The target is a glutaredoxin family protein from Pseudoxanthomonas. The binding site spans helices, neighbouring strands and loops, with a mix of charged and hydrophobic side chains.

Target sequence: MSRTFLILVSILAALGAGHHAWKRIKAHLEASMMDAAIVESSRNSVLVYGRDGCGYTRQMLASLQSRNIPVTYVDLDLPHASSAFHERFDGTGLAGPRGYALPVVEVDGEVSMRPTPDVVAYHFQTRD

The starting binder is a nanobody: QVQLQESGGGLVQAGGSLRLSCAASGNIRSISRMGWYRQAPGKERELVASITSLGNTKYADSVKGRFTISRDNAKNTVYLQMNSLKPEDTAVYYCAARGFRSLTYPPPPDDDYDYWGQGTQVTVSS

This is the structural model for those sequences.
Amino acid sequence: MSRTFLILVSILAALGAGHHAWKRIKAHLEASMMDAAIVESSRNSVLVYGRDGCGYTRQMLASLQSRNIPVTYVDLDLPHASSAFHERFDGTGLAGPRGYALPVVEVDGEVSMRPTPDVVAYHFQTRD
Amino acid sequence: QVQLQESGGGLVQAGGSLRLSCAASGNIRSISRMGWYRQAPGKERELVASITSLGNTKYADSVKGRFTISRDNAKNTVYLQMNSLKPEDTAVYYCAARGFRSLTYPPPPDDDYDYWGQGTQVTVSS
Repeated sequence: MSRTFLILVSILAALGAGHHAWKRIKAHLEASMMDAAIVESSRNSVLVYGRDGCGYTRQMLASLQSRNIPVTYVDLDLPHASSAFHERFDGTGLAGPRGYALPVVEVDGEVSMRPTPDVVAYHFQTRD
Repeated sequence: QVQLQESGGGLVQAGGSLRLSCAASGNIRSISRMGWYRQAPGKERELVASITSLGNTKYADSVKGRFTISRDNAKNTVYLQMNSLKPEDTAVYYCAARGFRSLTYPPPPDDDYDYWGQGTQVTVSS
């Protein structure tokens, strides 16, 4: 093997290792920033997990909007959102015998299935 | 069922620090919030700090800036770092855990928890 070939192979390996290290660092930074945004969102808005086709979801969103309560809507028809929801809540005891009753609402760190809009508003307005 | 085991209590001089630990075992995925309560002789039990699975924290006004609650999800353990300890912090400290609650009006009491540890004594000498 020529010295030139060995040098070129070594450079390409170093560039490949640098690229992989950067991708891992970037992914870690993005995950950390997303976790912080979720925590901040849970303190500054009502999180509504639901579906556009769910009448109870639409009623909750409309009621909170009419009260000028900030809402973060998580659309469970999106596969990524649905997968993350199930990863978080499956096996926790939140679900009833027939599964999850939508909307699932998170306010001030508390999570409940199909609460009334009045109770959600109260908990948001009295949050610490 | 969930079991809670506290540790890290003891005797410390005023101005000192202690770190309490609470290890949870059993059906740990059912836990949505964990917290620390304390009870001094002749006083009612009071919230010190709580933390949710997402990391949302709450503190009693009397400990803000001095105590920090944190969570290690890999170990299912909650910590209470207590700095700048005062004789008034002397109490039995209890770990507590609860599952999800239906949102109600009025809201449930702050001490509405399903599982309680046996307590660990913290004594702060002057």

All structures and binding effects here are computed predictions, not experimental findings. Numbering runs sequentially along each chain, without an antibody scheme. Each step edits the baseline, the best binder so far, and the partners named for an edited residue belong to the target.

If we introduce R to N at position 29, K to T at position 58 and Y to H at position 105, should we expect improvement? R29, in CDR1, hydrogen-bonds to the backbone of E87 and D90 and rests on T92. K58, in CDR2, forms a salt bridge with D108, and Y105, in CDR3, lies against Y122.

No, expect a large decline. No reliable bound structure emerges, and with three contacts altered together, none can be singled out.

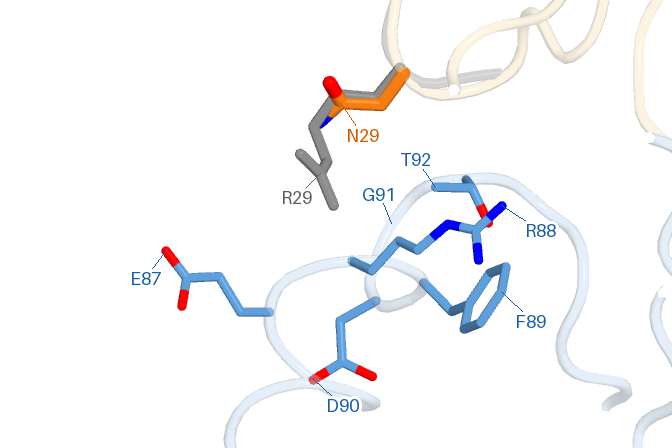
R to N at position 29, overlaid on the earlier pose near target E87 to T92, with the old side chain gray, the new orange and the target blue. These views use one predicted model apiece and draw its polar contacts as dashes; the text counts only contacts that most of the models share.

Do N to L at position 27, R to Q at position 29 and L to P at position 103 impair binding? N27 grazes G91, and R29 holds the backbone of E87 and D90. L103, in CDR3, nestles among V107, E110, S112, P115 and H123, with a backbone hydrogen bond to S112.

Yes, predicted binding is severely impaired, and the binder's placement is uncertain. Proline lacks a backbone NH and glutamine is shorter than arginine, so either could contribute.

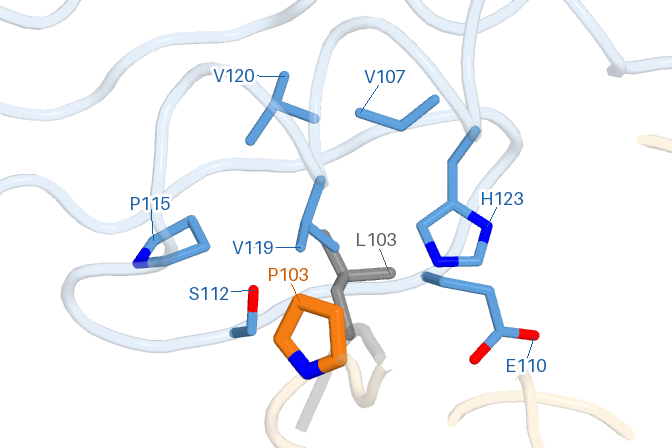
L to P at position 103, with target V107, S112, P115 and H123.

What verdict would you give R to A at position 29 alone, replacing the side chain that bonds to E87 and D90?

Unfavourable; predicted binding goes down. Alanine only brushes G91 and T92. Arginine's length and hydrogen-bond donors probably suit the backbone carbonyls where this target helix ends.

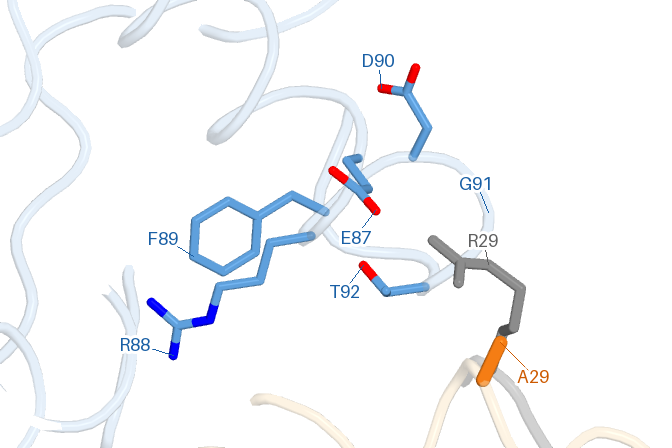
R to A at position 29, beside target E87 to T92.

Should we expect improvement from R to P at position 33, S to P at position 53 and F to I at position 100? R33 forms a salt bridge with E110, S53 has no steady partner, and F100 sits against F89, T92, L94 and V111.

No, expect a decline. P33 touches E110 without a charge to pair, P53 meets G109, and I100 contacts just G93 and L94. Binder S30 gains hydrogen bonds to the target's R88, but R29 loses its own. The lost salt bridge and reduced hydrophobic packing are both plausible causes.

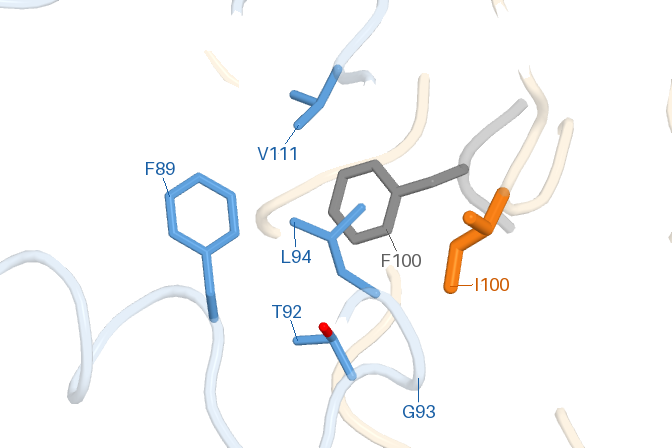
F to I at position 100, with target F89, T92, L94 and V111.

Does N to L at position 56, where the CDR2 asparagine hydrogen-bonds to S42, impair binding?

No, it improves predicted binding, and this design becomes the baseline. L56 lies against V39 and R43, while binder L54 gains contact with the target's D35. Covering the nonpolar parts of this helix is probably worth more than an exposed hydrogen bond.

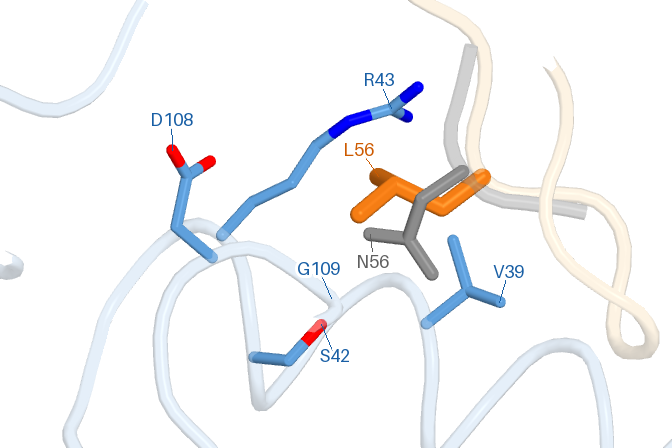
N to L at position 56, with target V39, S42 and R43.

How would you judge L to G at position 103, where leucine occupies the patch around V107, P115 and H123?

Unfavourable; binding is predicted to fall. Glycine merely skims S112 and M113, the binder shifts, and CDR2 loses contact with the target's D35, I38 and V39. The leucine seems to help seat the whole nanobody.

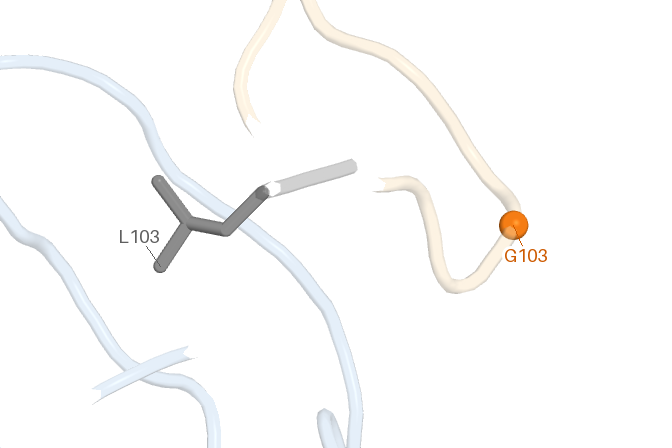
L to G at position 103, with the old binder overlaid on the new pose and no target residue near enough to draw.

If we introduce G to F at position 55, Y to H at position 105 and P to A at position 107, should the binder improve? G55 lightly touches V39, while Y105 and P107 both lean on Y122.

No, expect a decline. F55 makes a backbone hydrogen bond to R43 and H105 keeps Y122, but A107 makes only faint contact. Binder L54 trades the target's D35 and I38 for V39, which L56 loses. Poorer packing in either loop could be responsible.

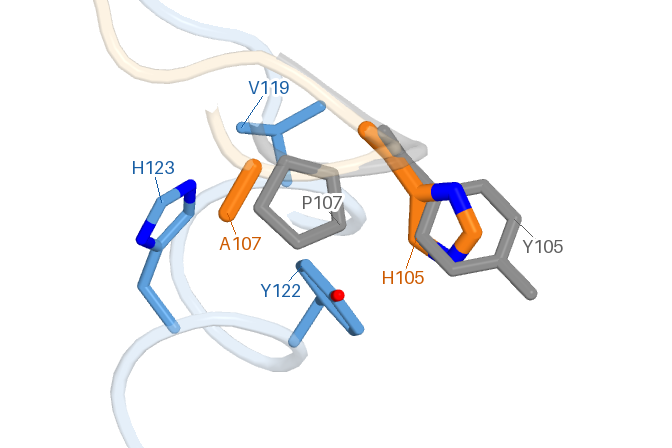
Y to H at position 105 and P to A at position 107, with target V119, Y122 and H123.

Does L to K at position 56, replacing the leucine on V39 and R43, impair binding?

Yes, modelled binding is impaired, despite a new salt bridge. Lysine turns to D108 and G109, and binder L54 loses the target's D35. Pairing with D108, already engaged by binder K58, apparently cannot repay the lost helix packing.

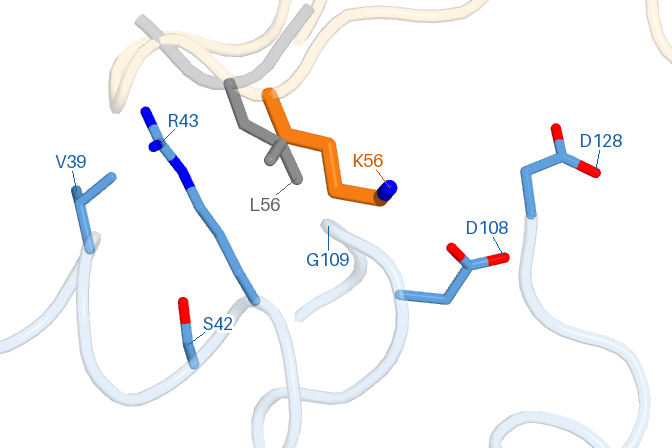
L to K at position 56, with target V39, R43, D108 and G109.

What is your verdict on S to Y at position 30, L to M at position 56 and R to V at position 101? S30 grazes T92, L56 covers V39 and R43, and R101 brushes V111 and S112.

Strongly unfavourable; predicted binding drops sharply. The complex is too uncertain for its contacts to explain why.

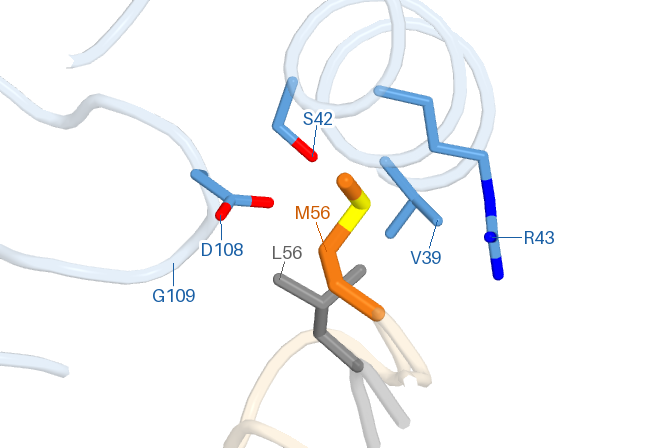
L to M at position 56, with target V39, S42 and R43.

Should we expect gains from L to Y at position 56, T to D at position 104 and Y to D at position 105? L56 rests on V39 and R43, the backbone of T104 hydrogen-bonds to H123, and Y105 meets Y122.

No, expect a steep decline, with no dependable pose. Two added negative charges may suit this acid-bearing site poorly, though tyrosine's bulk could also matter.

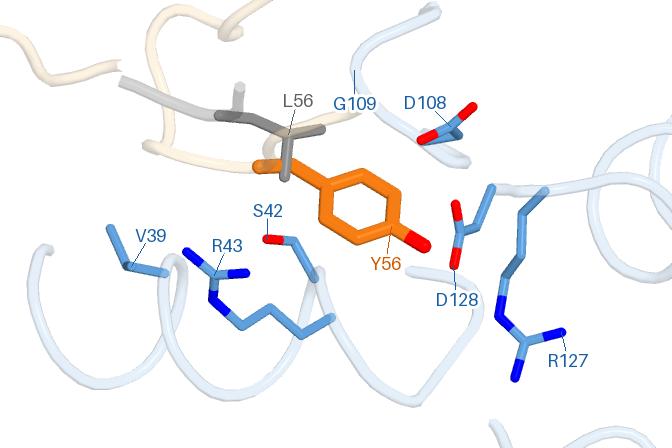
L to Y at position 56, with target V39, R43 and D108.

Do S to R at position 30, T to V at position 52 and F to V at position 100 impair binding? S30 and T52 lightly touch T92 and G109 respectively, while F100 contacts F89, T92, L94 and V111.

Yes, binding is predicted to weaken. R30 reaches G93 and V52 settles on G109, but V100 only skims G93, L94 and V111. As with isoleucine earlier, a smaller side chain may leave this hydrophobic patch underfilled, although neither edit is tested alone.

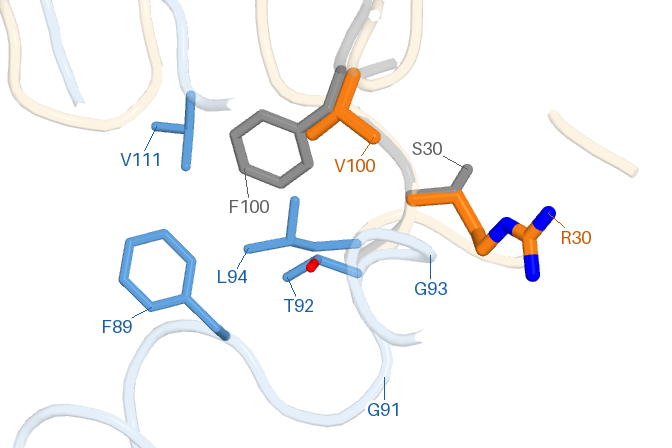
F to V at position 100 and S to R at position 30, with target F89, T92, G93 and L94.

What verdict would you give S to H at position 30, L to F at position 103 and T to D at position 104? S30 grazes T92, L103 occupies the patch by V107 and P115, and T104 bonds to H123 through its backbone.

Strongly unfavourable; computed binding goes far down. Yet H30 bonds to the backbone of T92, F103 adds V111, V119 and V120, and D104 keeps the H123 bond. CDR2 loses the target's D35 and V39, but so do milder declines, so the contacts leave this drop largely unexplained.

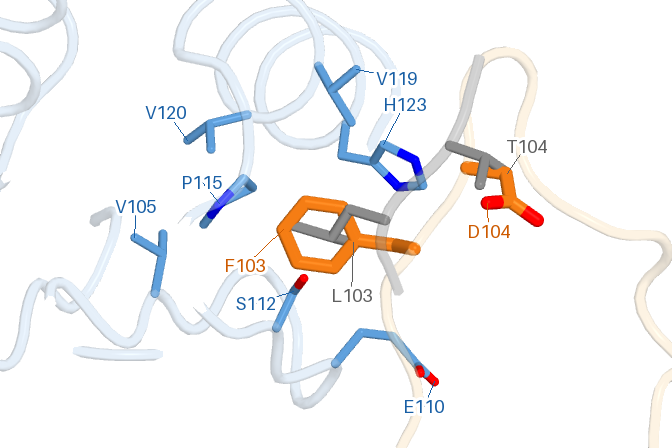
L to F at position 103 and T to D at position 104, with target P115, V119, V120 and H123.

If we introduce L to R at position 54, where leucine lies on D35 and I38, should we expect improvement?

No, expect no meaningful change, and the baseline stays. R54 keeps I38 and meets R88, while binder R33 gains a bond to the backbone of the target's D108. Repulsion from R88 may offset any gain.

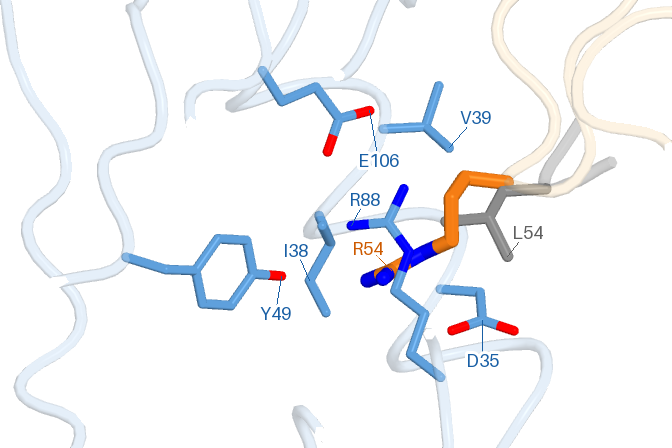
L to R at position 54, with target D35, I38 and R88.

Does R to S at position 29 impair binding? In this baseline, the arginine hydrogen-bonds to the backbone of E87, R88 and D90.

Yes, predicted binding suffers greatly. Serine bonds to the backbone of G91 instead, and CDR2 loses the target's D35 and V39. Like alanine, it is probably too short to replace arginine's network.

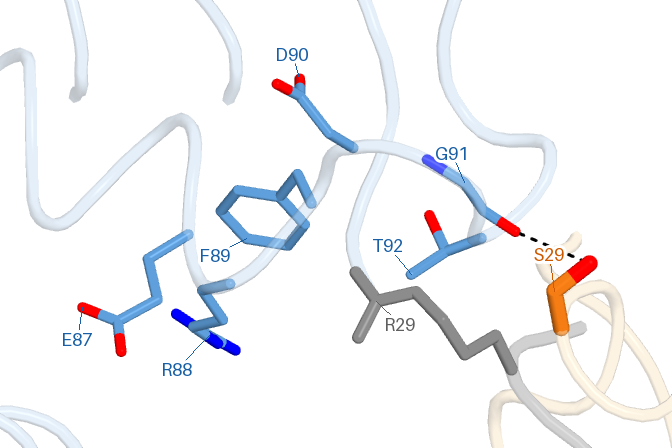
R to S at position 29, beside target E87 to T92.

How would you judge L to N at position 56, L to I at position 103 and Y to S at position 105? The old residues touch V39 and R43, the V107 and P115 patch, and Y122 respectively.

Unfavourable; predicted binding goes down. N56 again bonds to S42, I103 gains V105, V111, V119 and V120 but loses V107 and P115, and S105 keeps Y122. Binder R33 moves its salt bridge from the target's E110 to D108. Undoing the helpful leucine at position 56 likely explains part of the loss.

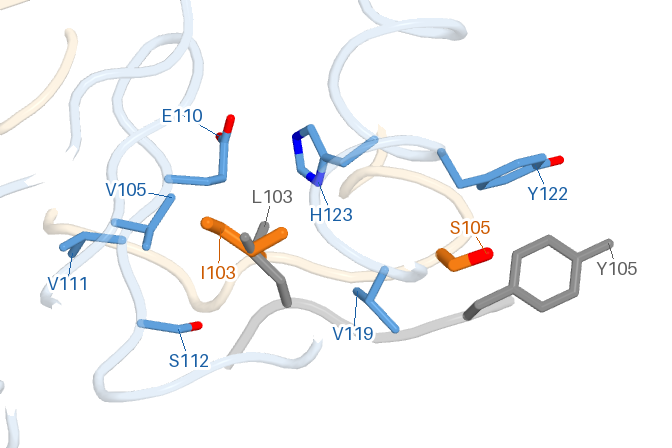
L to I at position 103 and Y to S at position 105, with target V111, V119, Y122 and H123.

Should we expect improvement from L to P at position 54, L to F at position 103 and T to G at position 104? L54 lies on D35 and I38, L103 sits by V107 and P115, and the backbone of T104 bonds to H123.

Yes, improvement is expected, and this becomes the baseline. P54 and G104 preserve those contacts, F103 adds V111, V119 and V120, and binder R33 bonds to the backbone of the target's D108. The ring may fill the patch better, but no edit is isolated. Since F103 also appears in a sharp decline, alongside H30 and D104, its companions seem to matter.

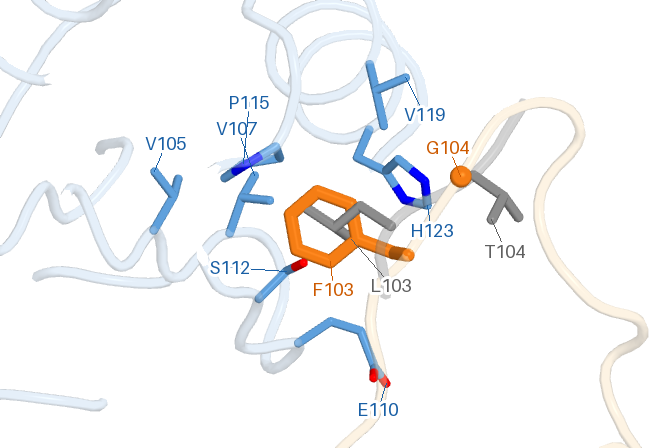
L to F at position 103 and T to G at position 104, with target V107, P115, V119 and H123.

That design, carrying P54, L56, F103 and G104, is the best overall. It is predicted to bind far better than the start, with a confidently modelled interface.

Final sequence: QVQLQESGGGLVQAGGSLRLSCAASGNIRSISRMGWYRQAPGKERELVASITSPGLTKYADSVKGRFTISRDNAKNTVYLQMNSLKPEDTAVYYCAARGFRSFGYPPPPDDDYDYWGQGTQVTVSS

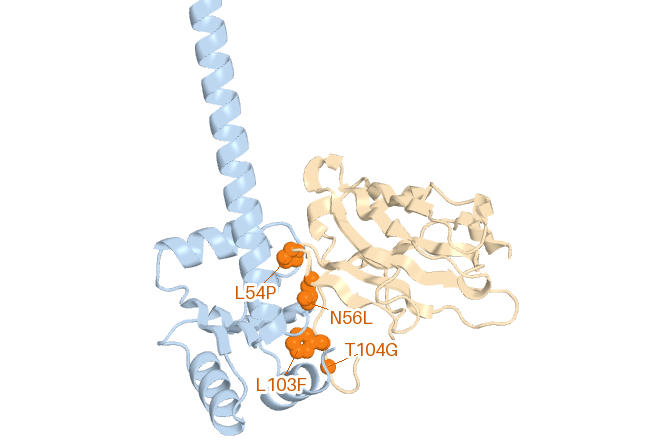
The final complex, with the target pale blue, the binder pale orange and the changed side chains as orange spheres.

What does this target want from a binder? The predictions favor arginine at position 29 for the target's backbone at E87, R88 and D90, and leucine at position 56 against its V39 and R43. Position 103 needs a large hydrophobic side chain for the patch around the target's V107, P115 and H123. Position 54 is more tolerant, accommodating leucine, arginine or, in combination, proline.

Other features are retained but never tested alone. Binder F100 covers the target's F89, L94 and V111, and R33, K58 and R98 pair with its D108 and E110. The binder's backbone at position 104 bonds to the target's H123, while Y105 and P107 rest on its Y122.

The predictions argue against short side chains at position 29, asparagine or lysine at 56, and glycine at 103. Less certainly, since these come only in combinations, they disfavor smaller residues at 100, proline at 103 and aspartate at 104.